Minibinder variants against a VOC domain-containing protein

The target is a VOC domain-containing protein.

Target sequence: MNLNQVTLPVKDMSKAVDFYRLLGFRLIVDTPHYARFECPIGDATFSLSLEENCQNGAVIYFEHEALDKWVESLLQKNIVFEQLPTDQSYLWREAILYDPSGNKIKLYWAGENRLNPPWRVN

Starting binder sequence: GRFKSEAERRRLMREMRRWMRLARRRGRLTGKLLKAMRASFYRQFRKGDPTMTPAEFDRLFNRTLRRLQ

The predicted pose of the binder on its target:
């Protein structure tokens, strides 16, 4: 099996689409109640589903090797961050922000520590 | 997630100085980037020390920024 798509609940499709386009994702399906984006790298997708009462339970992660430069460019576009890129004790570098519907997003880079941290089981 | 009080504080100080040096090298110690840095690092320091006030953090931040000049 392969995990290659997640769906995020959104309150306002137009604002959400504009937000994820600003992050650099490419819109490939565009409807009033559903949108799908492809990533610039790889074949994974994510989708937006219009929901009146959003339940924001999951945290979505987007990796980028040049994390700090990416976040700098987003700051110039007036994106607000809860946390700027910072090295974590678990050997990842992470930034945190929210989309217009309150979905929590982490932009990160972990290199080999994504799959092979020193505390990996098996 | 996890932090060790002393080790986490040292890590946060190193990251804060790293961002300050980057901003200075790019000539972008502007209000927008500085505001984002203050907000980000205040929130992170508060996680490690919930008793920290905004005024205490601002003094730490401003002192750290001055020392890099």
């Amino acid at each position: 099996m392969n995990l290659n798509q997640v769906t995020l609940p959104v309150k306002d499709m137009s604002k959400a689409v504009d937000f994820y386009r600003l992050l650099g994702f490419r819109l490939i399906v565009d409807t009033p109640h559903y949108a799908r984006f492809e990533c610039p790298i790889g074949d994974a997708t994510f989708s937006l589903s219009l929901e009146e009462n959003c339940q924001n339970g999951a945290v979505i992660y987007f990796e980028h090797e040049a994390l700090d430069k990416w976040v700098e460019s987003l700051l110039q576009k007036n994106i607000v961050f809860e946390q700027l890129p910072t090295d974590q004790s678990y050997l990842w570098r992470e930034a945190i922000l929210y989309d217009p519907s309150g979905n929590k997003i982490k932009l990160y880079w972990a290199g080999e520590n994504r799959l092979n941290p020193p505390w990996r089981v098996n | 997630g996890r932090f060790k009080s002393e080790a986490e504080r040292r890590r946060l100080m190193r990251e804060m100085r790293r961002w300050m040096r980057l901003a200075r090298r790019r000539g972008r110690l502007t209000g927008k980037l500085l505001k984002a840095m203050r907000a980000s690092f205040y929130r992170q320091f508060r996680k490690g020390d919930p008793t920290m006030t905004p005024a205490e953090f601002d003094r730490l931040f401003n002192r750290t920024l001055r020392r890099l000049q």

All structures and binding effects described here are computed predictions, and none has been measured.

Versus the running best, initially the starting design, the Q44D variant is probably a far weaker binder. In the binder's helix 2, Q44 rests against target Q83 and T86 and hydrogen-bonds to T86. The variant cannot be placed reliably on the target. Aspartate may be too short for those contacts, and its charge may suit this acidic surface poorly.

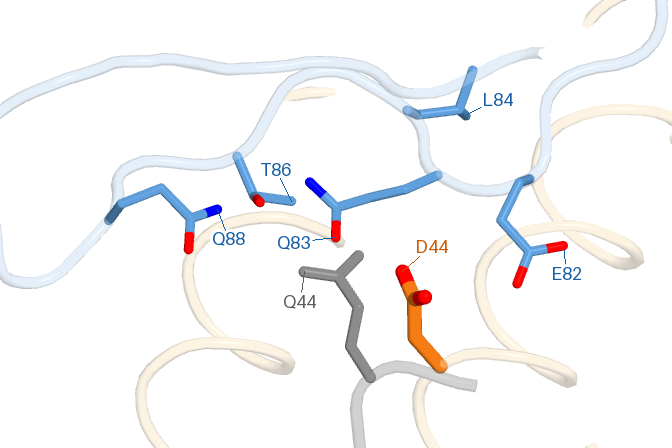
Q44D near target Q83, L84 and T86, with the old side chain gray, the new one orange and target residues blue. Each close-up shows one of several predicted models, with close polar atoms joined by dashes; the text goes by what most predictions agree on, which may be fewer bonds.

Predicted engagement of the target by the L22R+K32V variant intensifies, and it becomes the running best. In helix 1, L22 only grazes target E72, whereas R22 forms a salt bridge with it. In helix 2, V32 lies against target Q76 and N78, replacing the hydrogen bond from K32 to N78. The binder also shifts: its W19 gains contact with target V71 and L75, its L33 reaches target Q76, and its R11 loses a hydrogen bond to the target's D87 backbone. Charge pairing and better burial of W19 may both help, but neither mutation can be credited alone.

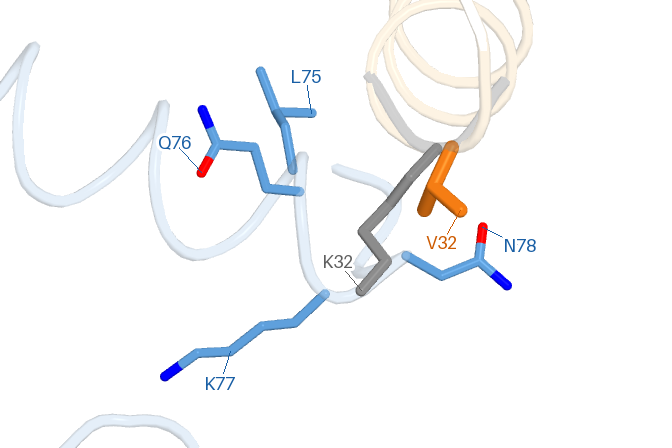
K32V near target Q76 and N78, with the earlier binder overlaid on the new pose.

Once M37L is made, the modelled interaction with the target is severely undermined, and the mutation is set aside. M37 in helix 2 brushes target L75, while leucine brushes both L75 and L84. Elsewhere, binder R28 loses its hydrogen bond and packing with target Q76, and V32 parts from target N78. These losses may outweigh a new salt bridge from E15 to target R93 and new contact between W19 and target L84.

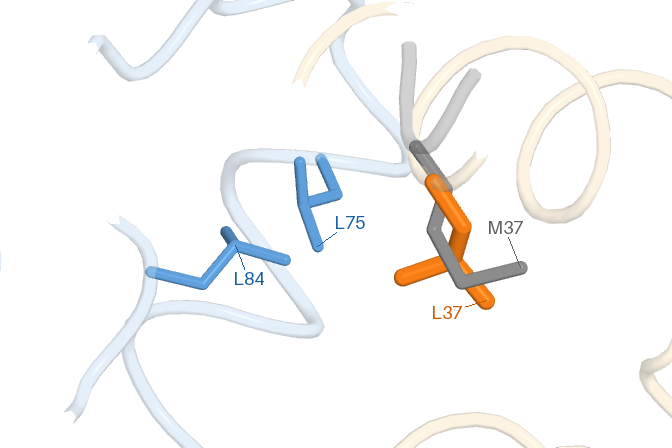
M37L beside target L75 and L84.

The R43E variant's engagement with the target likely fades sharply, so R43 stays. This helix 2 arginine lies against target V80, and with glutamate no dependable binding arrangement emerges. A plausible cause is repulsion between the new negative charge and nearby target E82.

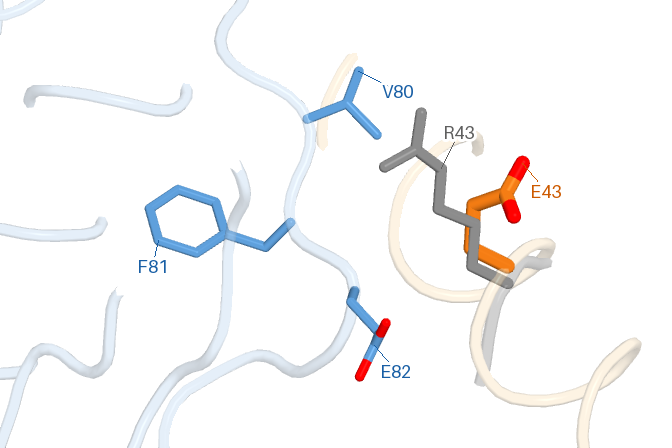
R43E beside target V80, F81 and E82.

The L33F variant is set against the running best, and its predicted binding is superior, so F33 is carried forward. From helix 2, leucine contacts only target Q76, while phenylalanine spans E72, L75 and Q76. The broad ring seems to cover this face of the target helix more fully. Binder W19 also gains target L84, and R28 trades its hydrogen bond to target Q76 for a salt bridge with E72, although V32 loses contact with Q76.

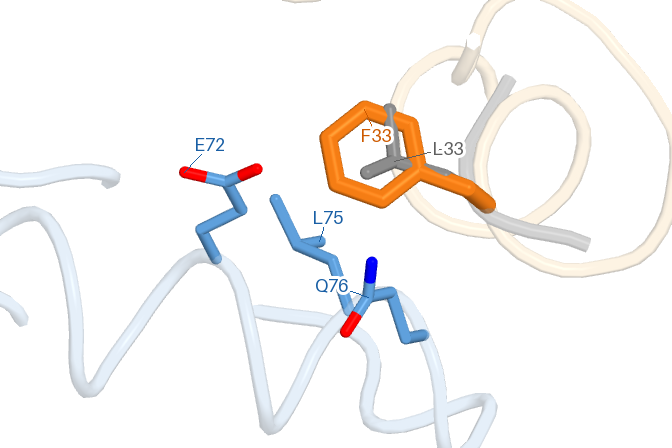
L33F beside target E72, L75 and Q76.

Versus the running best, the S40W variant is probably a much weaker binder, and it is dropped. S40 in helix 2 sits against target F81 and L84 and hydrogen-bonds to the F81 backbone. The variant has no trustworthy placement. Tryptophan removes the hydroxyl and is presumably too bulky for such a close approach.

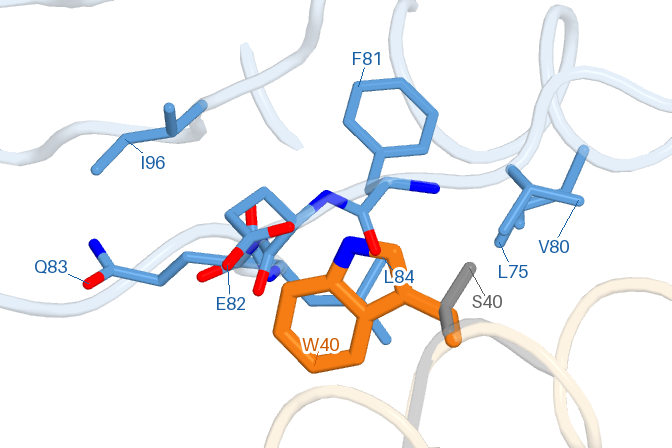
S40W overlaid on the earlier design's pose, near target L75, F81 and L84.

Computed engagement of the target by the R43S+K47H variant wanes, and neither helix 2 mutation is kept. S43 gives up the arginine's contact with target V80 and hydrogen-bonds to target E82. K47 lies along E82 and forms a salt bridge with it, whereas H47 hardly reaches it. The new hydrogen bond apparently cannot replace two long, positive side chains, though their separate contributions are unknown.

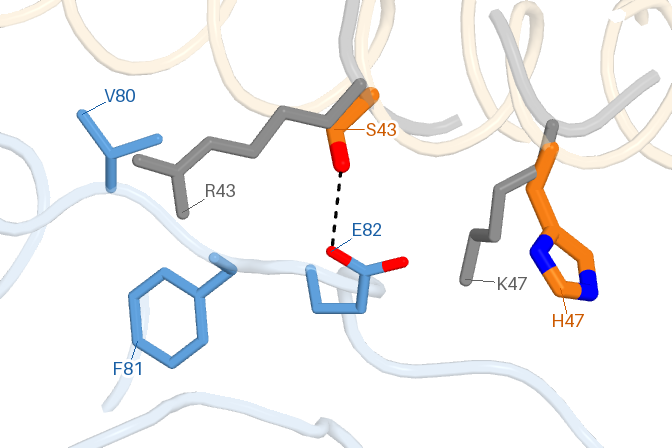
R43S+K47H beside target V80, F81 and E82.

Once A39G+R43F is made, the predicted interaction is greatly undermined, and the running best stands. Both helix 2 positions contact target V80 beforehand. F43 keeps that contact, but G39 nearly loses it. Glycine may also loosen the helix, and phenylalanine removes a positive charge near target E82, so either mutation could be responsible.

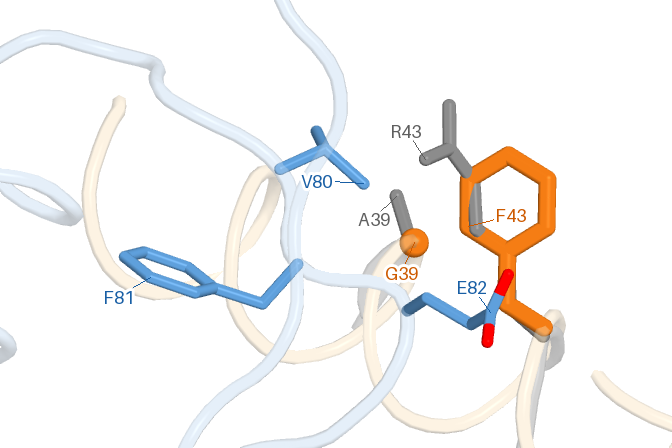
A39G+R43F beside target V80, F81 and E82.

The M37L variant is now built on the design carrying F33, and its engagement with the target likely intensifies, making it the running best. As before, leucine adds a light touch on target L84 to the one on L75. This time binder R28 gains a backbone hydrogen bond to target Q76, although W19 loses target L84 and R26 approaches the like-charged target K69. The two M37L variants differ only at position 33, which suggests that leucine's effect depends on this neighbour. Its own faint contacts do not explain the reversal.

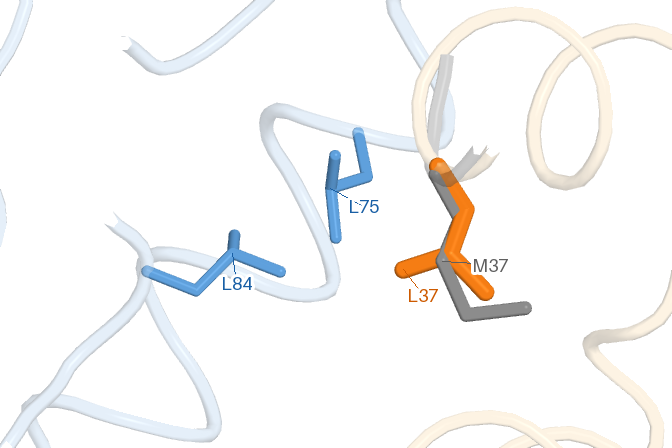
M37L beside target L75 and L84.

The G31P+F41L variant is set against the running best, and its modelled binding is superior, so both mutations are carried forward. Position 31, at the start of helix 2, has no lasting target contact with either residue. Farther along the helix, L41 rests on target L84 as F41 does. Binder W19 regains L84, while R28 loses its salt bridge with target E72. Proline may steady the start of the helix, and the smaller leucine may leave room for W19, but the two effects cannot be separated.

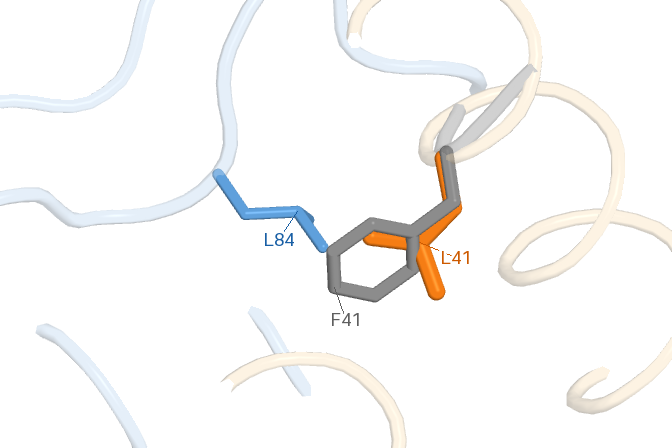
F41L beside target L84.

Versus the running best, the R2N variant is probably an equally good binder, and it is not adopted. Position 2 lies in the binder's N-terminal loop, where neither arginine nor asparagine holds a contact with the target, so its charge seems to matter little.

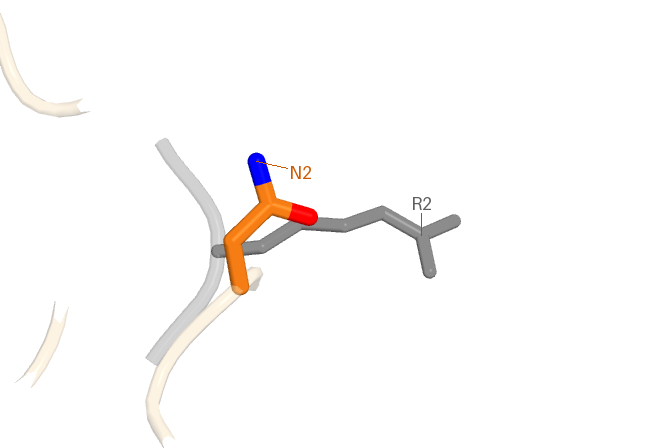
R2N, with no target residue close enough to draw.

Predicted engagement of the target by the M13Q variant persists about unchanged, and M13 stays. Neither side chain at this helix 1 position consistently meets the target, which may be why the more polar glutamine is tolerated.

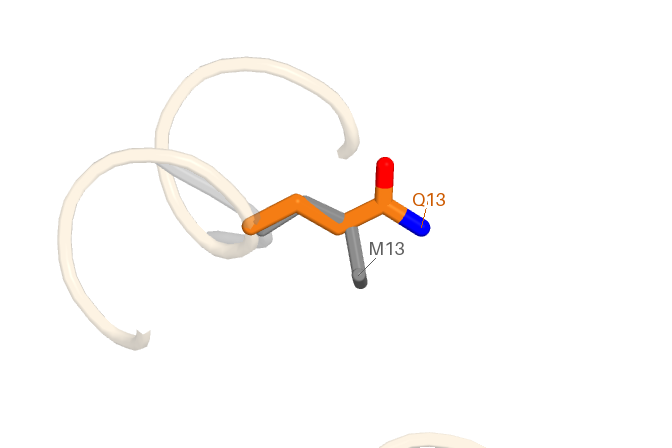
M13Q, with no target residue in drawing range.

Once R28K+L60A is made, the computed interaction is essentially preserved, and the running best is retained. In the binder loop between helices 1 and 2, K28 loses the arginine's packing against target Q76 but keeps the backbone hydrogen bond, which apparently does not require arginine. Position 60 in helix 3 is outside the interface before and after.

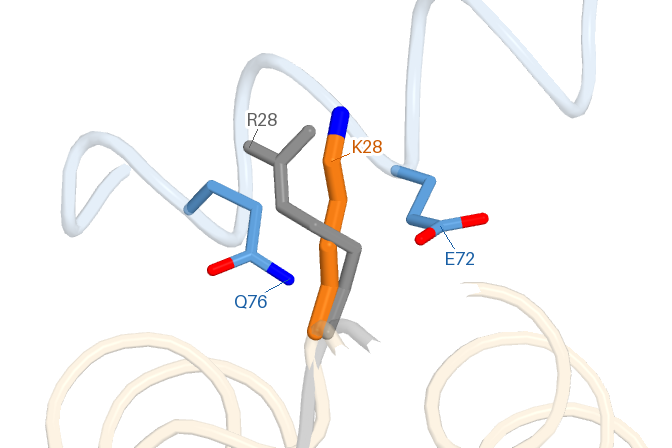
R28K near target E72 and Q76.

The R25K variant's engagement with the target likely remains steady, and the mutation is not kept. The swap conserves charge at a helix 1 position where neither residue has a stable target contact. Neighbouring binder R26 stops packing against target E72, at no evident cost.

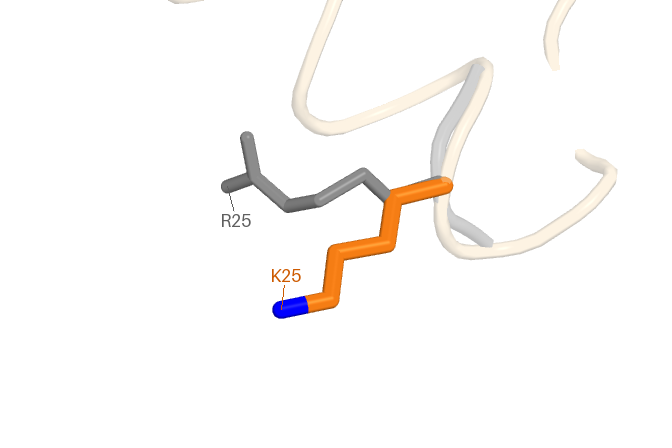
R25K, with no target residue close enough to draw.

The A39K variant is set against the running best, and its predicted binding is practically indistinguishable, so A39 remains. Both residues lean on target V80 from helix 2. The hydrocarbon stem of lysine probably serves as the alanine methyl group does, while its charge finds no partner.

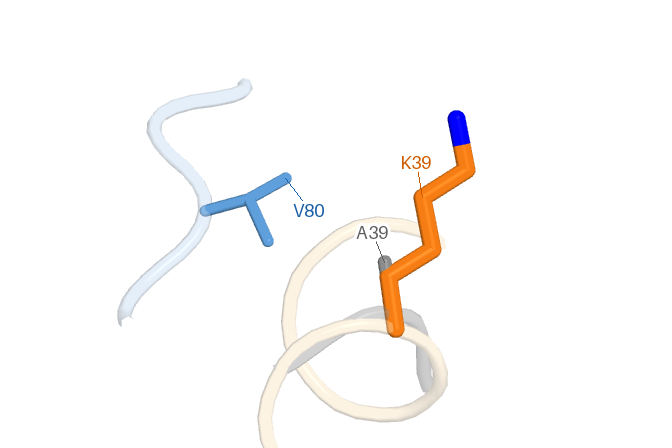
A39K beside target V80.

Versus the running best, the V32K+S40F variant is probably a far weaker binder, and it is discarded. In helix 2, V32 contacts target Q76 and N78, and S40 hydrogen-bonds to the target's F81 backbone. The variant's position is too uncertain to assign new contacts. Crowding at position 40 would agree with the S40W result, although the return to K32 may contribute.

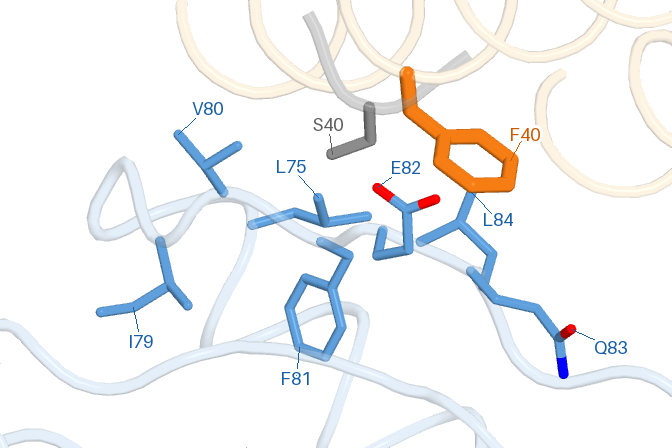
S40F near target L75, V80, F81 and L84.

Modelled engagement of the target by the S40R+R43Q variant wanes steeply, and the running best is unchanged. Beforehand, S40 fits against target F81 and L84, while R43 lies along target V80 and E82 and now forms a salt bridge with E82. No convincing complex is predicted for the variant. Another large residue at 40 and the loss of charge at 43 are both plausible causes.

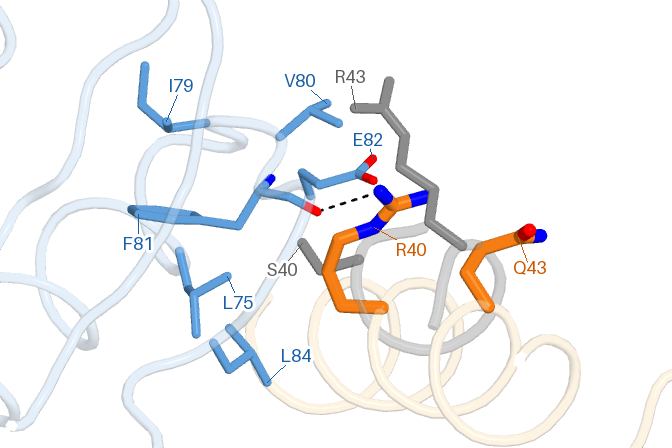
S40R+R43Q near target V80, F81, E82 and L84.

Once R25K+R46K is made, the interaction is expected to stay about as in the running best, and the pair is not adopted. Position 25 in helix 1 and position 46 in helix 2 both remain positive, and neither makes a persistent target contact before or after.

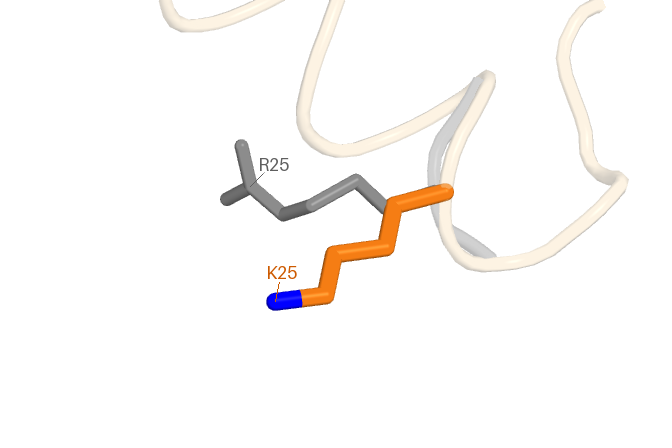
R25K, with no target residue in drawing range.

The R2N+R28K variant's engagement with the target likely remains steady, and neither loop mutation is carried forward. Position 2 still has no regular partner, and K28 again keeps the backbone hydrogen bond to target Q76 without the arginine's packing. This agrees with the earlier variants carrying each mutation.

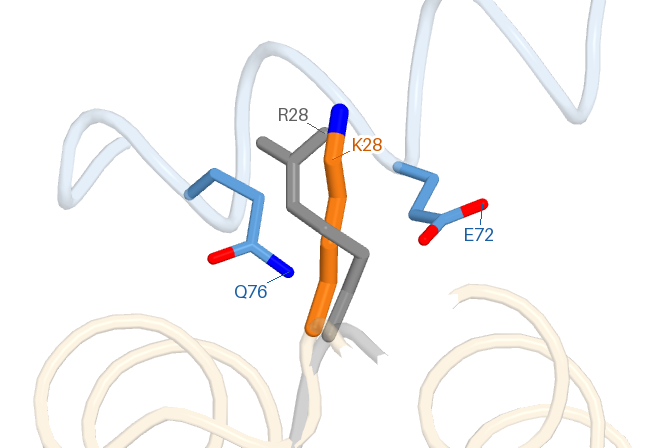
R28K near target E72 and Q76.

The best design overall carries L22R+G31P+K32V+L33F+M37L+F41L. It is predicted to bind far better than the starting design, and its interface is modelled with confidence.

Final binder sequence: GRFKSEAERRRLMREMRRWMRRARRRGRLTPVFLKALRASLYRQFRKGDPTMTPAEFDRLFNRTLRRLQ

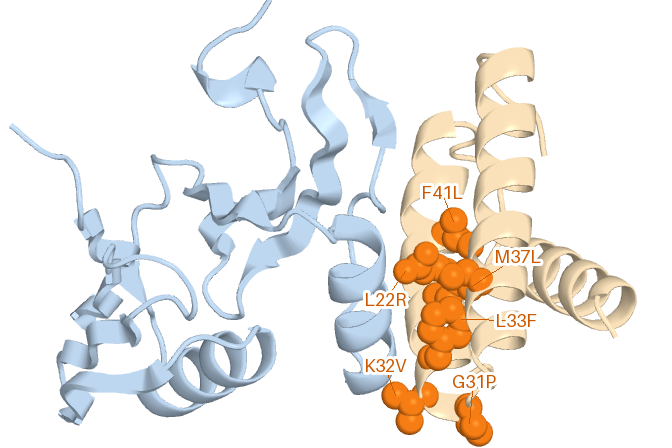
The final complex, with the target pale blue, the binder pale orange and side chains that differ from the start as orange spheres.

The predictions favor a binder that covers the target's hydrophobic patch around L75 and L84 and offers positive charge to the flanking E72 and E82. From helix 1, the large aromatic W19 spreads over target V71, L75, L84 and P85, while R22 and R26 pair with target E72. From helix 2, an aromatic ring at 33 covers target E72, L75 and Q76. Aliphatic residues suit 32, against target Q76 and N78, and 41, against target L84, though each arrives with a second mutation. Leucine at 37 is favored only with F33 present.

Along target residues 80 to 84, the predictions favor alanine or lysine at binder position 39, a small serine at 40 to bond with the F81 backbone, long positive side chains at 43 and 47 for E82, and glutamine at 44 to bond with the L84 backbone. They argue against bulk at 40, acidic residues at 43 or 44, and combinations that remove positive charge near target E82. Binder positions 2, 13, 25, 28, 46 and 60 tolerate the substitutions tried, with no predicted gain.